Designing an antibody Fv against a Shimia ribbon-helix-helix protein

The target is a CopG family ribbon-helix-helix protein from Shimia: MPPRRTDKKATRIHVMLDEDELVEVDEYFHDARLKNRSEAIRTLLKYGLEVHRSRRPMGKEKPEPM

The starting Fv, numbered sequentially along each chain: VH: QVQLQQSGPELVKPGASVKISCKASGYNVIGLGTNWVKQRPGQGLEWIGRIFTAIDTINYSEKFKGKATLTADKSSSTAYMHLSSLTSVDSAVYFCARKVLDVETFKSREYWGQGTSVTVSS VL: DILLTQSPAILSVSPGERVSLSCRASQSVSNYLHWYQQRTNGSPRPLIKYASTLESGIPSRFSGSGSGTDFTLNINSVESEDIADYFCQQTSSLPLTFGAGTKLELK

A model of the two together, with the target as the first chain:
């Protein structure tokens, strides 16, 4: 059973990032003038999933040219 | 590999408007914002503004408020800059620059378009 | 607005020489200072980000140093392909601003 979700607040998780990963997150955080690092991380996760979901398996349509 | 292709040169009369496009190509990238920059002949670079479609944020240099309007079409990976009420001081090369994050390597890079020449006939 | 003052305006050098280009900010920009190369009729090419981080694909003869208000771009052995204008840019505060550039030319 998935955990019950409420609209009260987010769940904290702990993730290890290497130095290069943290640099990329903090560059975006600063560049976009976001309120905090968590907003930057959540925005990047959302966009990463959008990129992932827009890919199509081979064999359903012709591949796009590179 | 990402490329930014800008629309072609514009030759227009004073008072006209132009809309410059900046199309990004490439797979597996997240756009982290598009900046627009002006360069007049023999002069340096001026920042016009930037658009972050992910957070629906646009920032303008005060000098260009009312002159430039930035928009984007996320589905086509294209950013646009509209310049209004053109005069001779608006004759310049206009660049777009986009920072992107490669989702597979988690490395960002900054790419610049080839520039769009706008000439306002006197 | 943060003013970036680049010096010298023009630098004439022989191939193989070490050169240093200066960028001075009117107030602290921390490490939010970036360097670009622009060849004649070309687009700006990112060289160094965040004062000292070499951009991907940039030869190791380029390096950057500094923080706060005083920054330096170094080319440790100039090649003919390095003939270009060099600009610094700050991203610490809006509006983003560029220096007026240094023109690097061969003697």

None of these binders was made or tested; all structures and outcomes are computed predictions.

Problem. Trial 1 makes VH A54P in the parent sequence, meaning the best design so far. In CDR-H2, Ala54 packs against target Tyr47 and hydrogen-bonds to it through the backbone. What does proline do here?

Solution. The mutation is predicted to be harmless and is not kept. Pro54 still packs against Tyr47, but the hydrogen bond disappears, as does VH Ile55's contact with target Leu34. Neither seems essential.

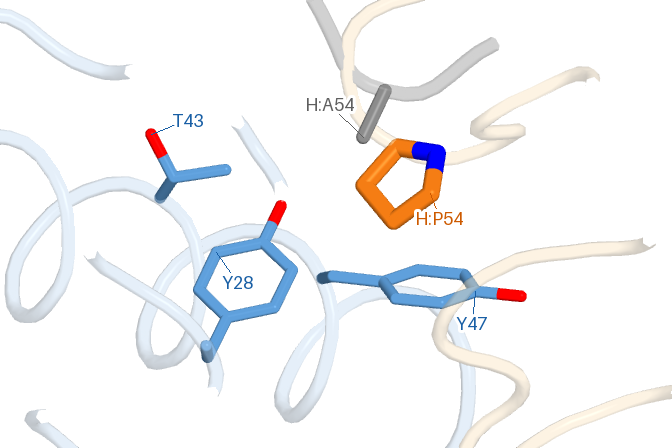
VH A54P near target Tyr28, Thr43 and Tyr47, with the old side chain gray, the new one orange and target residues blue. Here and below, any dashes link polar atoms that lie close in one sampled model; the text goes by what most predictions agree on, which may be fewer bonds.

Problem. Trial 2 is VH E104Q + VL T91Q. Glu104 in CDR-H3 has no lasting target contact, while the backbone of Thr91 in CDR-L3 hydrogen-bonds to target Arg33. How does the pair fare?

Solution. It ranks level with the parent sequence, which stays. Gln104 remains free, and Gln91 adds hydrogen bonds to target His30 and Asp31. VH Leu101 loses contact with target Glu24, perhaps offsetting those gains.

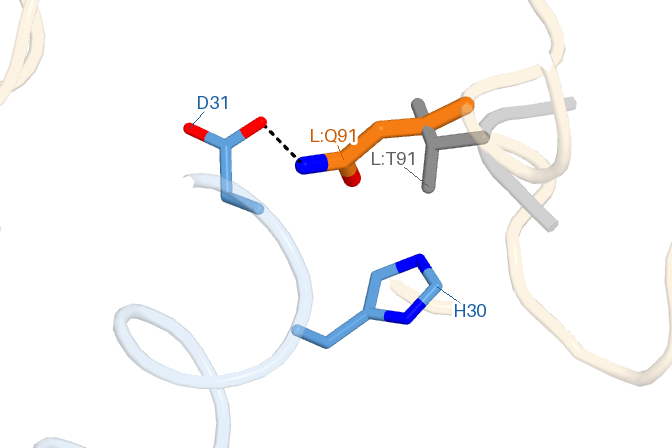
VL T91Q beside target His30 and Asp31.

Problem. Trial 3 is VH N28S + F52S. Asn28 in CDR-H1 grazes target Val51 and Arg55, and Phe52 in CDR-H2 rests on target Asp31 and Ala32. What follows from these serines?

Solution. The ranking hardly moves, and neither is kept. Ser28 hydrogen-bonds to Arg55, while Ser52 makes no steady contact. The binder shifts, bringing VH Ile55 onto Ala32 and replacing VH Arg50 with VH Lys99 as Asp31's salt-bridge partner. This rearrangement may compensate for the missing ring.

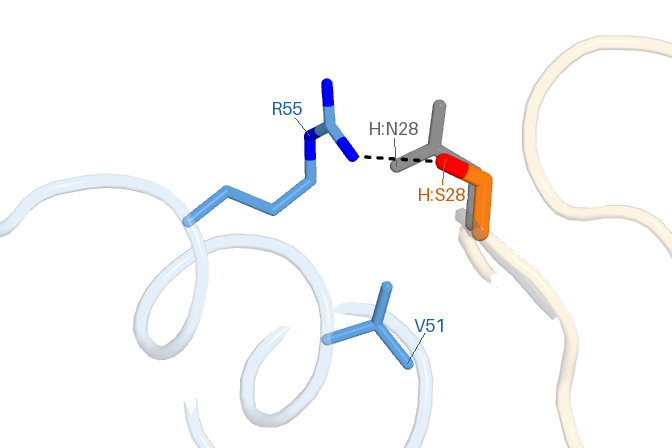
VH N28S beside target Val51 and Arg55.

Problem. Trial 4 is VH G31D + R50H. Gly31 in CDR-H1 only brushes target Tyr47. Arg50 in CDR-H2 forms a salt bridge and a hydrogen bond with target Asp31, and lies near target Arg33. What is the net effect?

Solution. The design ranks higher and becomes the parent sequence. VH Asp31 packs against Tyr47. His50 scarcely reaches target Asp31, which now pairs with VH Lys99. Removing arginine may relieve repulsion from Arg33 while lysine takes over the salt bridge, but neither mutation can be credited alone.

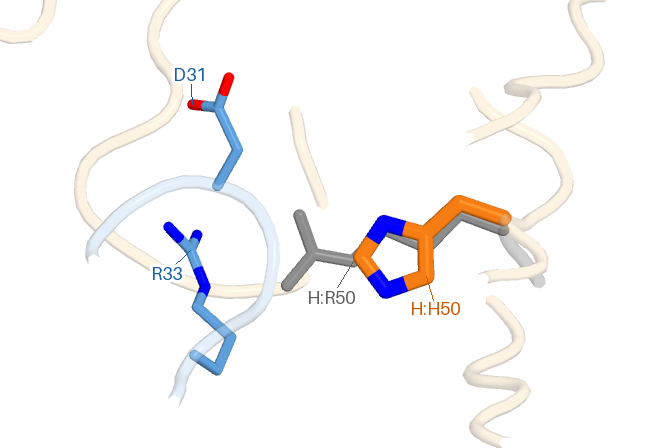
VH R50H beside target Asp31 and Arg33.

Problem. Trial 5 is VH V100F in CDR-H3, where valine has no steady partner on the target. Does an aromatic ring change anything?

Solution. The mutation is predicted to be helpful and is carried forward. Phe100 reaches target Met58, although VH Asp31 and VH Ile55 lose their packing on target Tyr47 and Thr43. The larger side chain probably helps by covering hydrophobic surface beyond valine's reach.

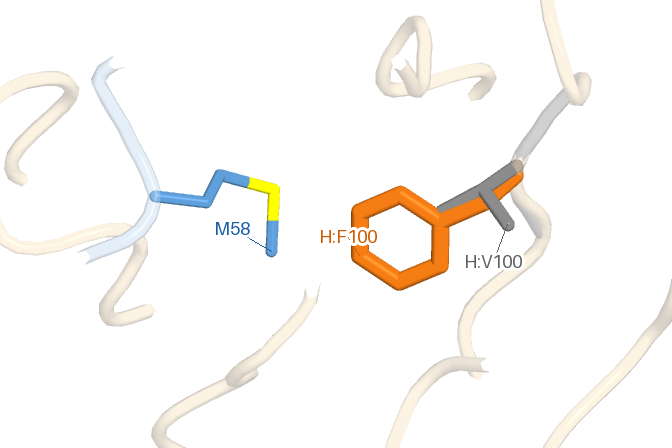
VH V100F beside target Met58.

Problem. Trial 6 is VH F106A. This CDR-H3 phenylalanine lies against Glu21, Glu24 and Val25 on a target helix. How does alanine compare?

Solution. It ranks lower and is dropped. Ala106 only grazes Glu24. A methyl group presumably cannot replace a ring that covers valine and the nonpolar stems of the glutamates.

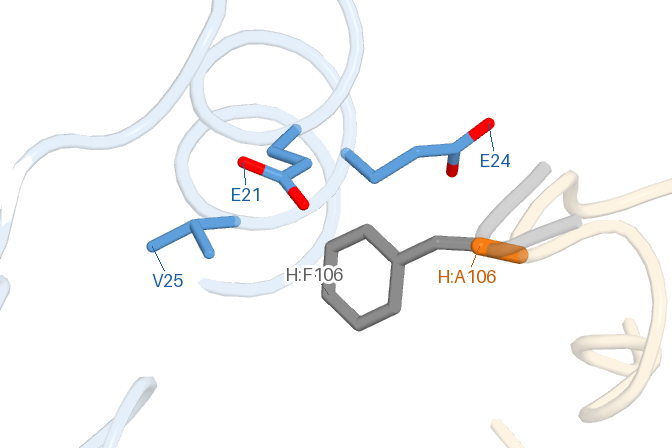
VH F106A beside target Glu21, Glu24 and Val25.

Problem. Trial 7 is VH G26Q + L101V. Gly26 in CDR-H1 lightly touches target Met58, and Leu101 in CDR-H3 packs against target Glu24. Where does this design rank?

Solution. It ranks far lower, so the parent sequence stands. Neither new residue holds a target contact. Valine may be too short, but trials 2 and 3 lost the same Glu24 contact without penalty. Replacing the flexible glycine may also matter; the contacts alone do not explain so large a fall.

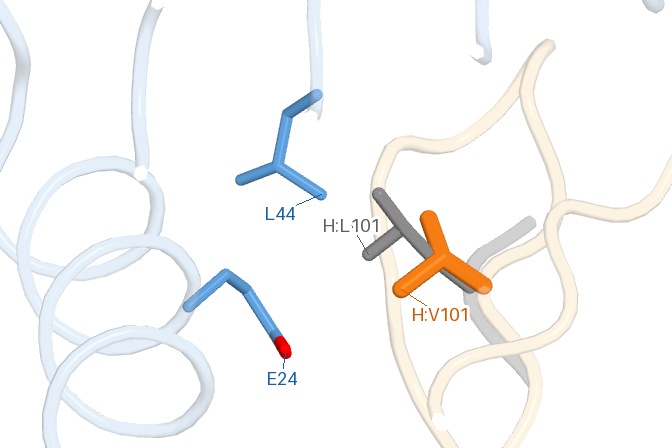
VH L101V near target Glu24 and Leu44.

Problem. Trial 8 is VL S92Y in CDR-L3, where serine skims target His30 and Arg33. What does the extra bulk do?

Solution. The rank is essentially unchanged, and serine stays. Tyr92 touches the same residues just as lightly, suggesting that the ring finds no useful surface.

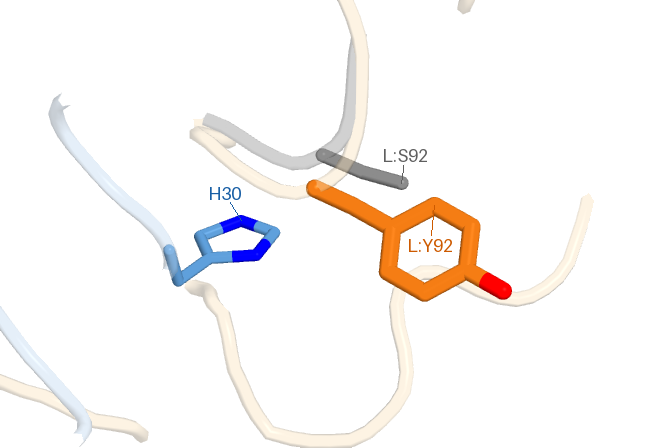
VL S92Y beside target His30.

Problem. Trial 9 is VH F106Y, adding a hydroxyl to the ring that covers target Glu21, Glu24 and Val25. What is the result?

Solution. The mutation is predicted to be harmful and is discarded. Tyr106 retains only a faint contact with Glu24, though VH Lys107 gains packing on target Asp20. The hydroxyl may be too bulky or polar for the ring to settle in place.

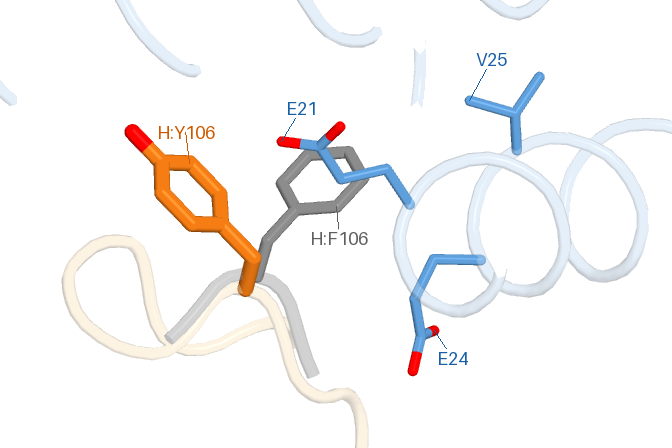
VH F106Y beside target Glu21, Glu24 and Val25.

Problem. Trial 10 is VH I30L in CDR-H1. Isoleucine packs against Tyr47 and Gly48 on a target helix. Does the branching matter?

Solution. Leucine is predicted to be harmless but is not adopted. It keeps that packing and also reaches target Val51, so this patch seems to accept either aliphatic shape.

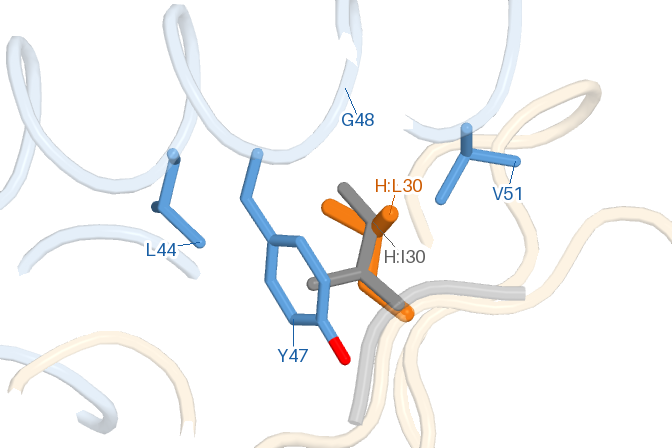
VH I30L near target Leu44, Tyr47, Gly48 and Val51.

Problem. Trial 11 is VL Y32F in CDR-L1, where tyrosine rests against target His30. What happens without the hydroxyl?

Solution. The two designs rank about equally, and the parent sequence remains. Phe32 also packs against His30, which suggests that the ring supplies the contact.

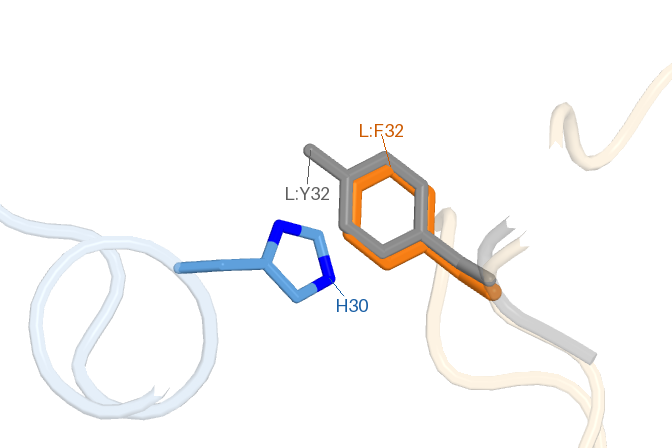
VL Y32F beside target His30.

Problem. Trial 12 is VH L32P + VL Y50P. Leu32 in CDR-H1 packs against target Tyr28. Tyr50 in CDR-L2 lies on target Glu27 and hydrogen-bonds to target Asp31. How do the loops respond?

Solution. The pair is predicted to be very harmful and is rejected. Neither proline holds a contact, and the binder shifts, breaking VL Lys49's salt bridge to Glu27 and VH Ile30's packing on target Tyr47. Lost side chains and distorted loops are both plausible causes, and the mutations' effects cannot be separated.

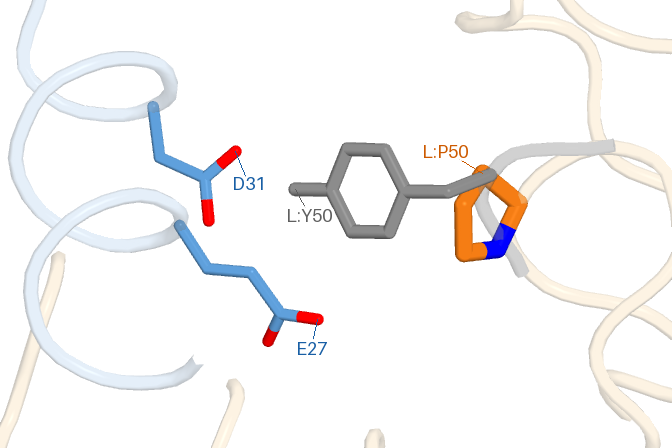
VL Y50P near target Glu27 and Asp31.

Problem. Trial 13 is VH K99L in CDR-H3. Lysine forms salt bridges with target Glu27 and Asp31. How does a nonpolar side chain fare?

Solution. It ranks far lower, and lysine stays. Leu99 hardly touches Asp31, and both salt bridges are gone. This acidic face of the helix appears to need a positive charge here.

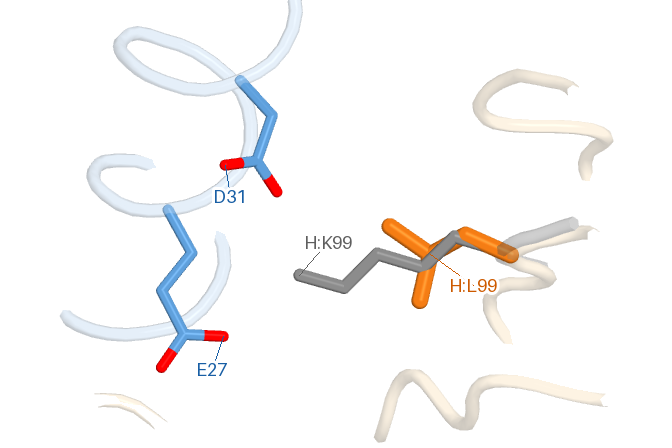
VH K99L near target Glu27 and Asp31.

Problem. Trial 14 is VH S108L in CDR-H3. Serine hydrogen-bonds to target Glu24 through both its backbone and its hydroxyl. What does leucine do?

Solution. The design ranks lower and is set aside. Leu108 keeps the backbone bond and packs against target Glu24, Glu27 and Tyr28. However, the hydroxyl bond is gone, VH Lys99 loses its salt bridge to Glu27, and VH Leu101 leaves Glu24. The added packing probably cannot repay the disrupted polar network.

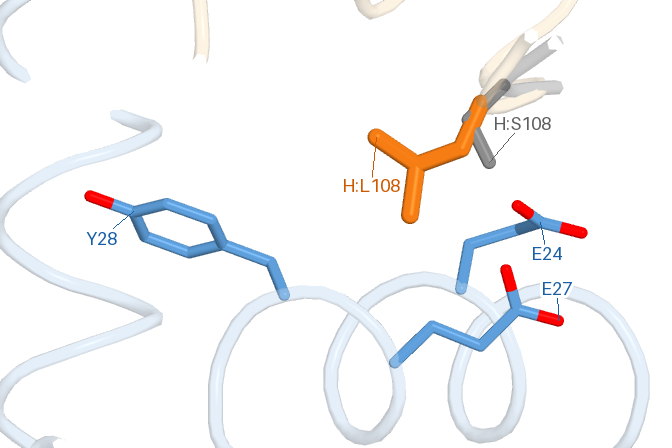
VH S108L beside target Glu24, Glu27 and Tyr28.

Problem. Trial 15 is VL L94D in CDR-L3. Leucine packs against Arg33 in a target loop. How does a negative charge compare?

Solution. Aspartate is predicted to be harmful, so leucine remains. Asp94 does form a salt bridge with Arg33, but an ion pair that must compete with water may be worth less than nonpolar packing along the arginine.

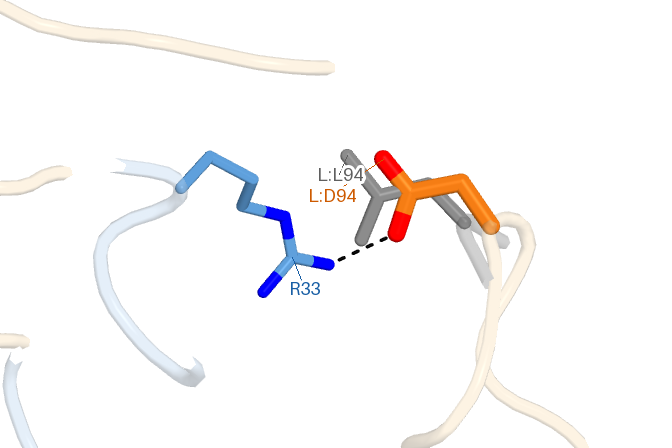
VL L94D beside target Arg33.

Problem. Trial 16 is VH F100V + L101Y in CDR-H3. Phe100 contacts target Met58, and Leu101 contacts target Glu24. What comes of moving the aromatic ring along by one position?

Solution. This design ranks lower and is not kept. Tyr101 still packs against Glu24, but Val100 loses Met58, and VH Phe106 comes off target Glu21 and Glu24. Undoing trial 5 probably contributes, and tyrosine may also crowd Phe106.

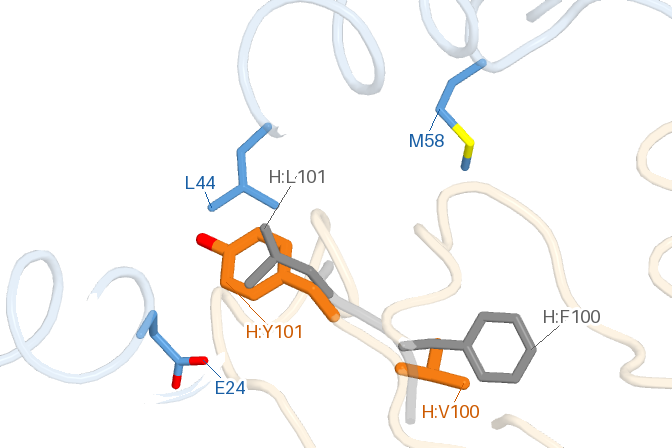
VH F100V + L101Y near target Glu24, Leu44 and Met58.

Problem. Trial 17 is VH A54G in CDR-H2. In the current parent sequence, alanine simply packs against target Tyr47. What does removing its methyl group do?

Solution. The mutation ranks higher and joins the parent sequence. Gly54 barely meets Tyr47, but the backbone of VH Thr53 now hydrogen-bonds to that residue, and VH Thr57 bonds to the backbone of target Ala32. Glycine may let the loop settle in a way that alanine and proline do not.

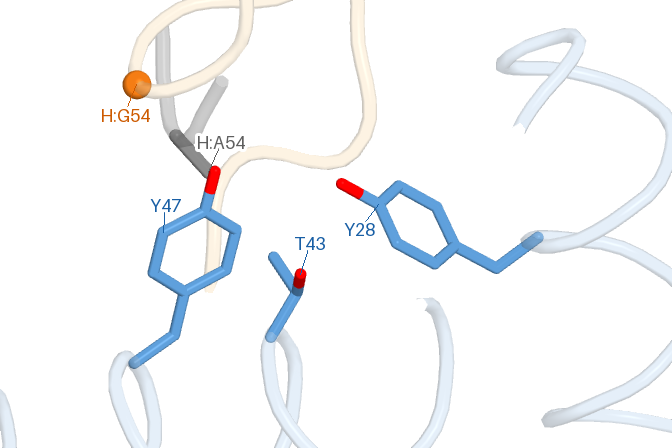
VH A54G near target Tyr28, Thr43 and Tyr47.

Problem. Trial 18 makes VH F106Y again, now alongside VH Gly54. Phe106 still covers target Glu21, Glu24 and Val25. How does tyrosine fare in this setting?

Solution. Once more it ranks lower and is dropped. Tyr106 only brushes Glu24, although VH Ile55 gains contact with target Thr43. The repeat suggests a poor local fit for the hydroxyl.

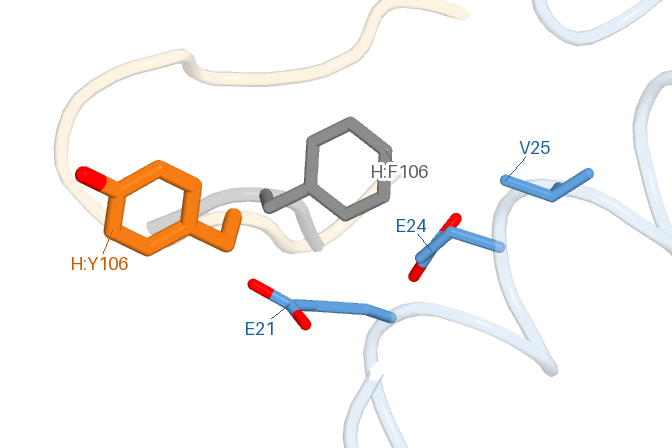
VH F106Y beside target Glu21, Glu24 and Val25.

The best design comes from trial 17 and carries VH G31D + R50H + A54G + V100F. It ranks far higher than the start, with moderate confidence in its predicted interface.

Final sequence: VH: QVQLQQSGPELVKPGASVKISCKASGYNVIDLGTNWVKQRPGQGLEWIGHIFTGIDTINYSEKFKGKATLTADKSSSTAYMHLSSLTSVDSAVYFCARKFLDVETFKSREYWGQGTSVTVSS VL: DILLTQSPAILSVSPGERVSLSCRASQSVSNYLHWYQQRTNGSPRPLIKYASTLESGIPSRFSGSGSGTDFTLNINSVESEDIADYFCQQTSSLPLTFGAGTKLELK

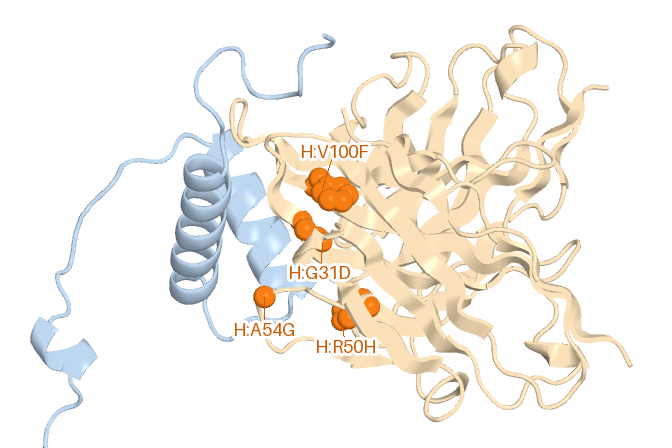
The final complex, with the target pale blue, the binder pale orange and side chains that differ from the start as orange spheres.

The predictions favor a binder that meets the target's acidic helix with both charge and close packing. That means a positive VH Lys99 for target Glu27 and Asp31, a small polar VH Ser108 for Glu24, and the plain ring of VH Phe106 over Glu21, Glu24 and Val25. VH Lys107 and VL Lys49 add salt bridges to target Asp20 and Glu27, though neither was varied.

Elsewhere, the models favor leucine at VL 94 against target Arg33 and glycine at VH 54, and accept either isoleucine or leucine at VH 30 against target Tyr47. Phenylalanine is preferred at VH 100, although its contact with target Met58 does not persist in the final model. VH G31D + R50H is supported only as a pair.

The predictions argue against removing the charge at VH 99, shrinking or hydroxylating the ring at VH 106, putting leucine at VH 108, or trading the packing at VL 94 for a salt bridge. They also warn against VH G26Q + L101V and against paired prolines at VH 32 and VL 50.